The target is a single-stranded DNA-binding protein from an unclassified Pseudoalteromonas.

Target sequence: MSVIIEVMDTNNSHLPKPRTIKGKDGKADRVIYDQTAFAHLGGVFPVEMRLTHNDVSEVLEVGKYLLHPTSFKVGRFGGLEIDNFNMVLEPYTPAAK

Starting antibody Fv, numbered sequentially along each chain: VH: EVQLVESGGGLVQPGGSLRLSCAASGFTFSKYAMSWVRQAPGKGLEWVSVIGRFGSTYYADSVKGRFTISRHNSKNTLYLQMNSLRAEDTAVYYCARGRYYLDVWGQGTTVTVSS VL: DIVMTQSPSFLSASVGDRVTITCRASQGVLEYLLAWYQQKPGKAPKLLIYAADILQSGVPSRFSGSGSGTEFTLTISSLQPEDFATYYCQQNSGLSPMTFGQGTKLEIK

Every structure and binding verdict here is computed, and none has been measured.

Q: Heavy Lys31 only grazes the target's Ser57. Does threonine in its place compromise binding relative to the starting design, our first baseline?

A: No, predicted binding roughly matches, and the baseline stays. Threonine also grazes Ser57, while light Ile54 loses contact with the target's Val31. The lysine seems to contribute little.

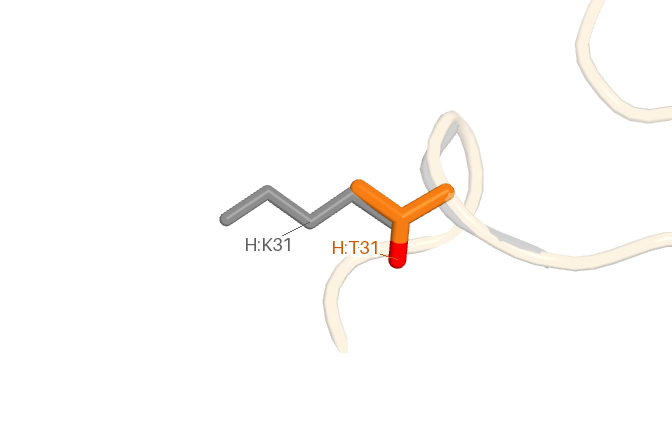
Threonine in place of heavy Lys31, with no target residue near enough to draw; close-ups show old side chains gray, new ones orange and target residues blue. Throughout, dashed lines are the polar contacts of just the one model drawn; the description keeps to bonds found in a majority of the models.

Q: Heavy Arg53 hydrogen-bonds to the target's Glu58 backbone, light Leu33 meets its Leu15 and Pro16, and light Tyr50 meets its Val31. How do glutamate, phenylalanine and glutamine, respectively, alter the interaction?

A: The predicted interaction is greatly diminished, with no reliable pose. Glutamate may be repelled by Glu58, but no single substitution can be blamed.

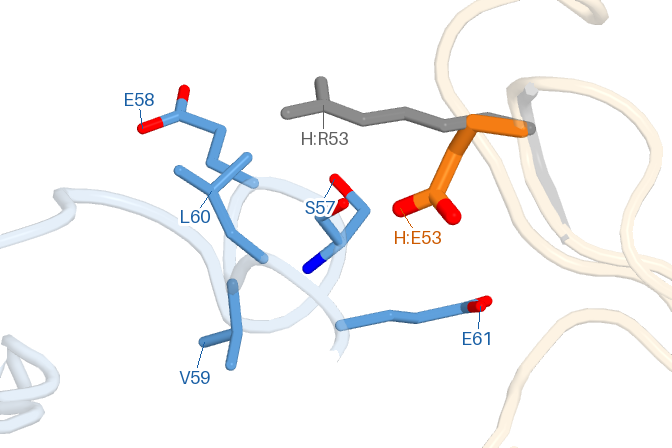
Glutamate in place of heavy Arg53, overlaid on the baseline pose beside target residues Ser57 to Glu61.

Q: Heavy Tyr100 rests against the target's Leu15, Pro16 and Val59. Does aspartate in its place improve binding?

A: No, predicted binding is far worse, and the antibody cannot be placed with confidence. A short, charged side chain probably suits this nonpolar patch poorly.

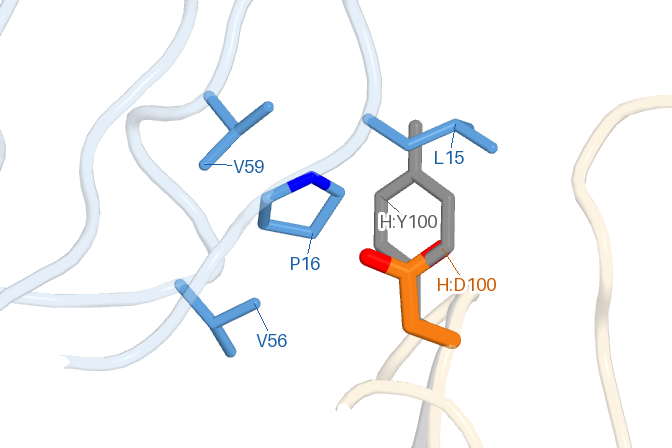
Aspartate in place of heavy Tyr100, overlaid on the baseline pose near the target's Leu15, Pro16, Val56 and Val59.

Q: Heavy Phe54 lies against the target's Tyr65 and Pro91. Does leucine in its place make the antibody stick better?

A: No, it is expected to bind far worse, and no dependable pose emerges. Leucine is hydrophobic too, so the flat ring may be what suits these neighbors.

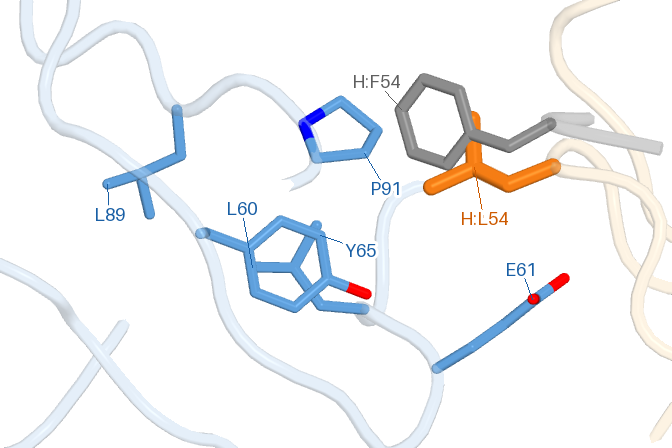
Leucine in place of heavy Phe54, near the target's Tyr65 and Pro91.

Q: Light Tyr32, Leu33 and Ile54 together cover the target's Leu15 to Pro18 and Val31. Can you tell whether isoleucine, methionine and tryptophan, respectively, damage the interface?

A: Yes, predicted binding suffers badly, leaving the pose uncertain. All the replacements are hydrophobic, which suggests that shape matters, though their effects cannot be separated.

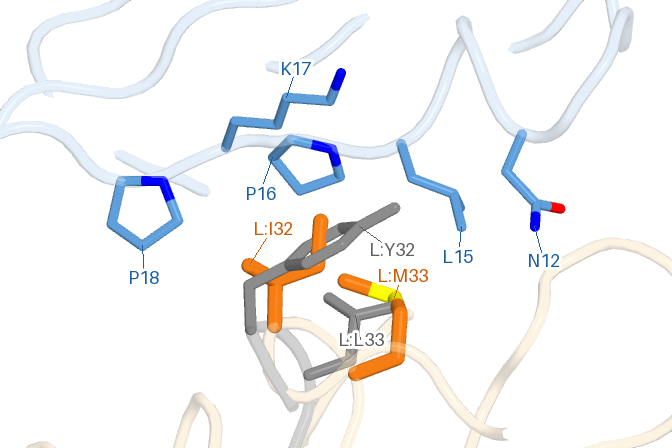
Isoleucine in place of light Tyr32 and methionine in place of light Leu33, beside the target's Asn12 and Leu15 to Pro18.

Q: Heavy Phe54 contacts the target's Tyr65 and Pro91, while heavy Tyr100 and light Tyr32 flank its Pro16. Do leucine, glutamate and valine, respectively, compromise binding?

A: Yes, severely in the prediction, with no trustworthy pose. Three aromatic rings go at once, and the leucine alone was already very costly.

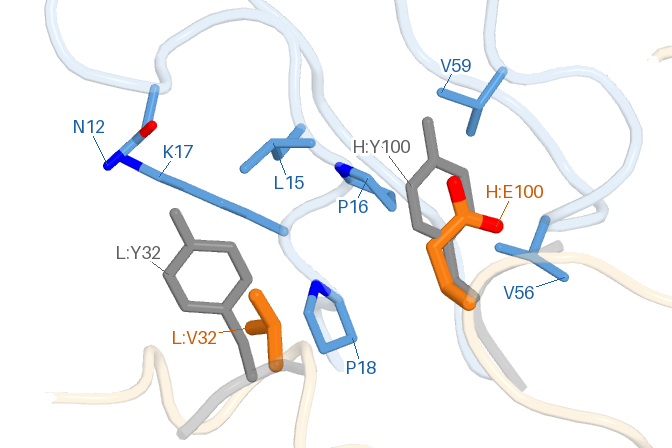
Valine in place of light Tyr32 and glutamate in place of heavy Tyr100, overlaid on the baseline pose near the target's Leu15 to Pro18, Val56 and Val59.

Q: How does isoleucine in place of heavy Tyr100, which covers the target's Leu15, Pro16 and Val59, alter the interaction?

A: The modelled interaction is greatly diminished, and the pose is unresolved. Since both isoleucine and aspartate fare badly, the patch probably needs tyrosine's broad ring or its reach.

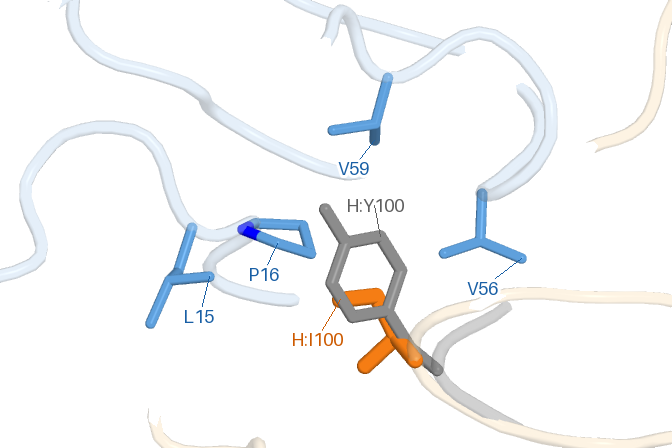
Isoleucine in place of heavy Tyr100, among the target's Leu15, Pro16, Val56 and Val59.

Q: Heavy Ser56 hydrogen-bonds to the target's Glu61. Does arginine in its place improve binding?

A: Yes, predicted binding improves, and this candidate becomes the baseline. Arginine lies along Glu61 and hydrogen-bonds to the target's Val62 backbone. Its length and positive charge likely suit this acidic loop.

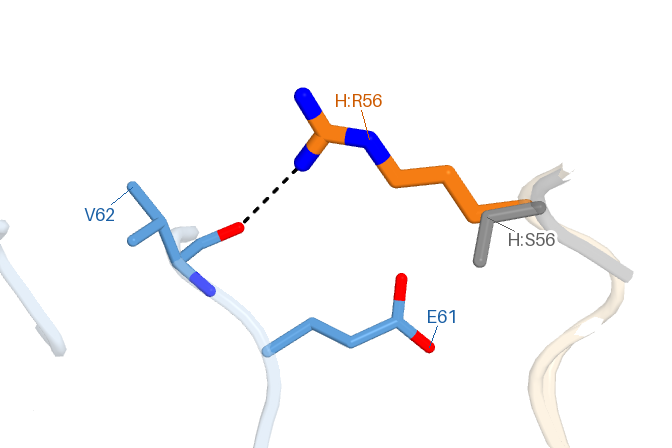
Arginine in place of heavy Ser56, with the target's Glu61 and Val62.

Q: In this baseline, heavy Tyr32 hydrogen-bonds to the target's Asp55 and leans on its Ser57. Does arginine in its place make the antibody stick better?

A: No, predicted binding is worse. Arginine keeps the Ser57 contact and forms a salt bridge with Asp55, so the contacts do not explain the decline. A rigid ring may fit better here.

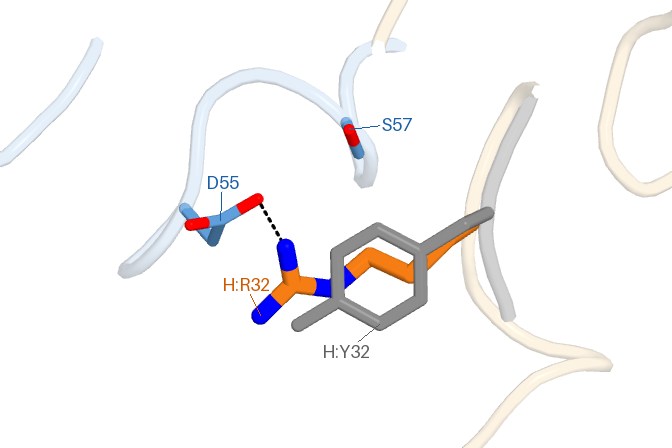
Arginine in place of heavy Tyr32, with the target's Asp55 and Ser57.

Q: Heavy Lys31 brushes the target's Ser57, and heavy Arg53 and Arg56 bond to its backbone at Glu58 and Val62. Can you tell whether histidine, histidine and phenylalanine, respectively, damage the interface?

A: Yes, binding is predicted to suffer heavily, with no credible pose. Losing both arginines beside an acidic stretch is a plausible cause, although neither change is isolated.

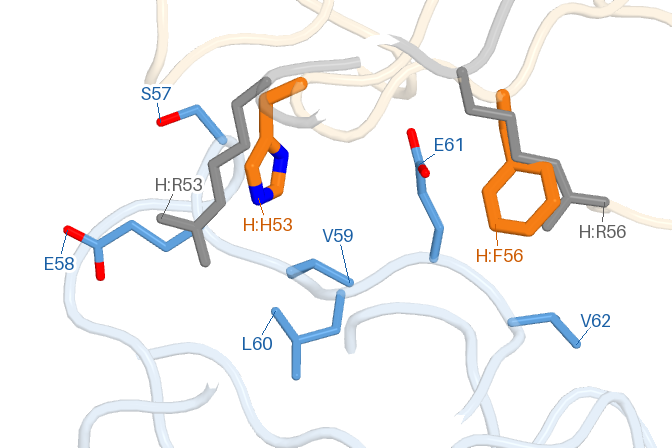
Histidine in place of heavy Arg53 and phenylalanine in place of heavy Arg56, along target residues Ser57 to Val62.

Q: Heavy Gly52 skims the target's Glu61, heavy Arg99 forms a salt bridge with it, and light Tyr50 skims the target's Val31 and Tyr33. Do asparagine, lysine and aspartate, respectively, compromise binding?

A: Yes, predicted binding falls sharply. Yet lysine keeps the bridge, asparagine hydrogen-bonds to Glu61, and aspartate hydrogen-bonds to Tyr33. Other contacts form too, while heavy Tyr100 loses the target's Leu15. These shifts do not readily explain so large a drop.

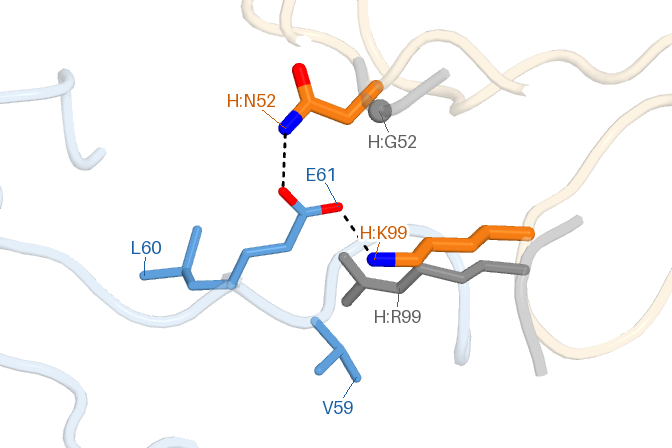
Lysine in place of heavy Arg99 and asparagine in place of heavy Gly52, near the target's Val59, Leu60 and Glu61.

Q: Light Tyr50, a framework residue, makes only glancing contact with the target's Val31 and Tyr33. How does arginine in its place alter the interaction?

A: The predicted interaction is enhanced, and this candidate becomes the baseline. Arginine hydrogen-bonds to Tyr33. Aspartate did so too in the previous candidate, so arginine's reach or charge may also matter.

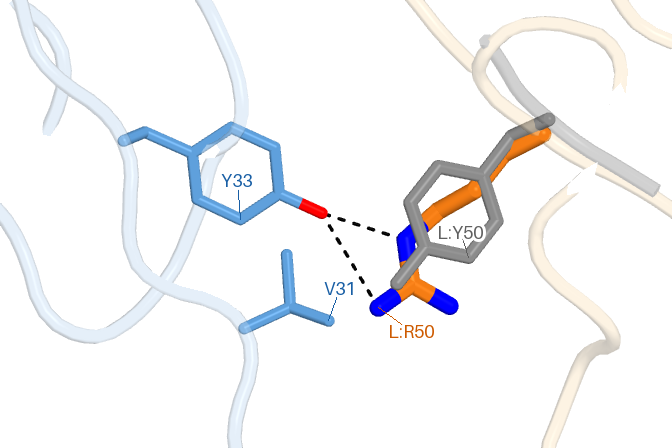
Arginine in place of light Tyr50, with the target's Val31 and Tyr33.

Q: Does lysine in place of heavy Arg99, a salt-bridge partner of the target's Glu61, improve binding?

A: No, it is roughly neutral in the prediction, and the baseline stays. Lysine hardly reaches Glu61. The bridge may be dispensable because heavy Arg56 also pairs with that glutamate in this baseline.

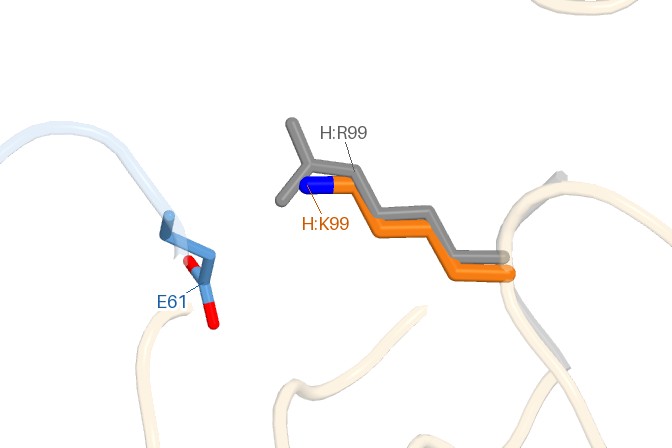
Lysine in place of heavy Arg99, with the target's Glu61.

Q: Heavy Phe54 meets the target's Tyr65 and Pro91, heavy Arg56 holds its Glu61 and Val62, and light Arg50 bonds to its Tyr33. Do glutamate, leucine and tyrosine, respectively, make the antibody stick better?

A: No, computed binding is far worse, and no convincing pose is found. This candidate removes both helpful arginines and a sensitive ring, so each substitution may contribute.

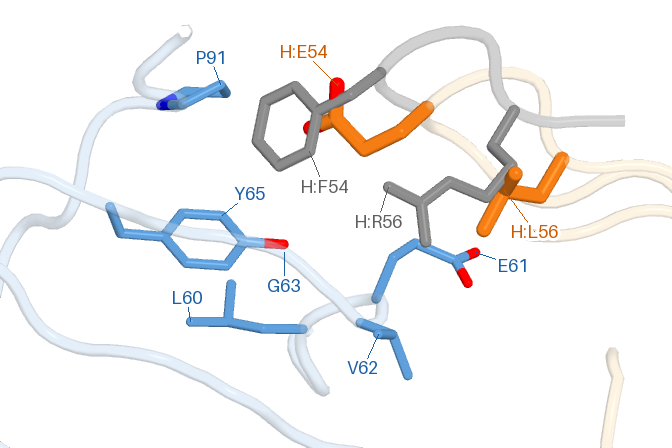
Glutamate in place of heavy Phe54 and leucine in place of heavy Arg56, near the target's Glu61, Val62, Tyr65 and Pro91.

Q: Can you tell whether aspartate in place of heavy Phe54, the partner of the target's Tyr65 and Pro91, damages the interface?

A: Yes, predicted binding suffers. Aspartate leaves both residues and only brushes the target's Glu61, which loses its salt bridge with heavy Arg56. As with leucine, the missing ring is a likely cause.

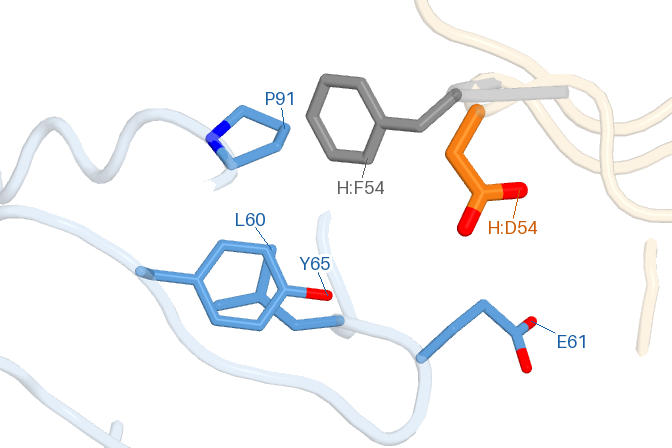
Aspartate in place of heavy Phe54, near the target's Leu60, Glu61, Tyr65 and Pro91.

Q: Light Tyr32 sits against the target's Lys17 and Pro18. Does tryptophan in its place compromise binding?

A: Yes, predicted binding is weaker. Tryptophan keeps both contacts and adds a hydrogen bond to the target's Pro16 backbone, so the contacts leave the loss unexplained.

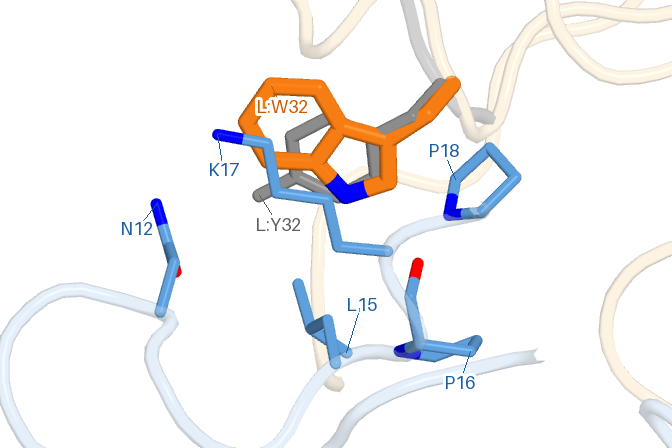
Tryptophan in place of light Tyr32, beside the target's Asn12 and Leu15 to Pro18.

Q: Heavy Tyr32 touches the target's Ser57, heavy Tyr101 touches its Val56, and light Asn92 has no lasting contact. How do phenylalanine, tryptophan and tyrosine, respectively, alter the interaction?

A: The modelled interaction is enhanced, and all three enter the baseline. Phenylalanine keeps Ser57, tryptophan spans Val56 and the target's Tyr33, and tyrosine grazes its Leu15. Heavy Arg53 gains a hydrogen bond to the Ser57 backbone, while heavy Tyr100 loses Leu15. Broader aromatic packing may help, but no substitution can be credited alone.

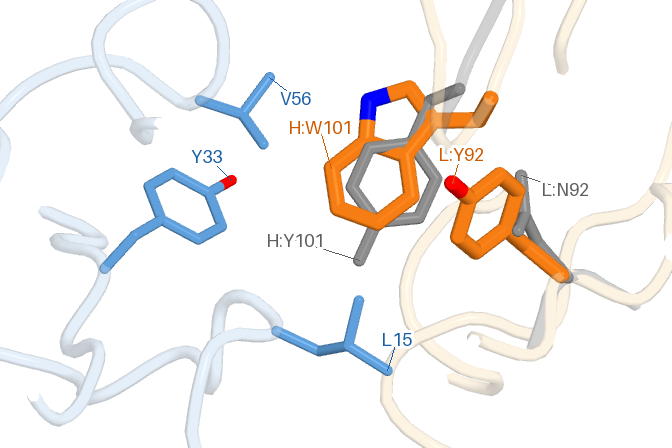
Tryptophan in place of heavy Tyr101 and tyrosine in place of light Asn92, with the target's Leu15, Tyr33 and Val56.

Q: Heavy Thr57 makes no consistent contact with the target. Does isoleucine in its place improve binding?

A: No, predicted binding is about the same, and the baseline stays. Isoleucine makes no steady contact either, which probably explains the tie.

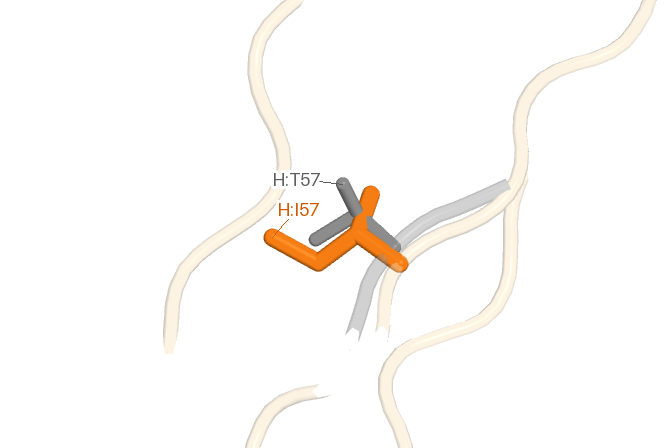
Isoleucine in place of heavy Thr57, with no target residue near enough to draw.

The best design carries heavy Phe32, Arg56 and Trp101 with light Arg50 and Tyr92. It is predicted to bind far better than the start, with moderate confidence in its interface.

Final sequence: VH: EVQLVESGGGLVQPGGSLRLSCAASGFTFSKFAMSWVRQAPGKGLEWVSVIGRFGRTYYADSVKGRFTISRHNSKNTLYLQMNSLRAEDTAVYYCARGRYWLDVWGQGTTVTVSS VL: DIVMTQSPSFLSASVGDRVTITCRASQGVLEYLLAWYQQKPGKAPKLLIRAADILQSGVPSRFSGSGSGTEFTLTISSLQPEDFATYYCQQYSGLSPMTFGQGTKLEIK

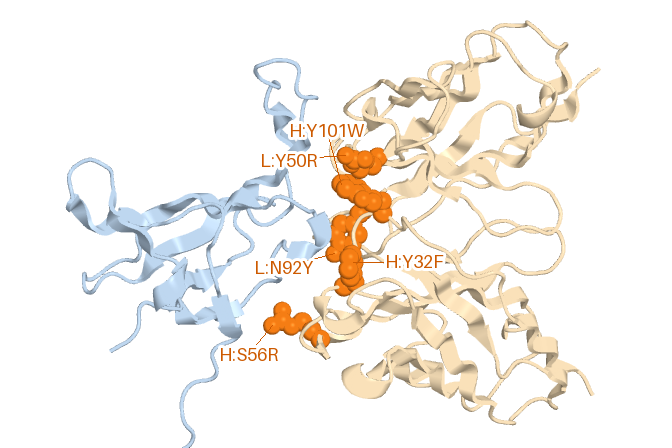
The final complex, with the target pale blue, the antibody pale orange and side chains that differ from the start as orange spheres.

The predictions favor aromatic rings on this target's nonpolar patches: heavy Phe54 against Tyr65 and Pro91, heavy Tyr100 against Pro16, Val56 and Val59, and light Tyr32 along Pro16 to Pro18. Light Leu33 and Ile54 add hydrophobic contact nearby. Heavy Phe32 and Trp101 with light Tyr92 are favored as a set.

Along the target's acidic stretch, the predictions favor long, positive side chains. Heavy Arg56 reaches Glu61 and the Val62 backbone, and heavy Arg53, never changed alone, holds the Ser57 and Glu58 backbone. Heavy position 99 accepts arginine or lysine. Arginine is also favored at light position 50, facing the target's Tyr33.

They disfavor aliphatic or acidic replacements for heavy Phe54 and Tyr100, arginine at heavy position 32, and tryptophan at light position 32. An added hydrogen bond or salt bridge does not by itself bring better predicted binding.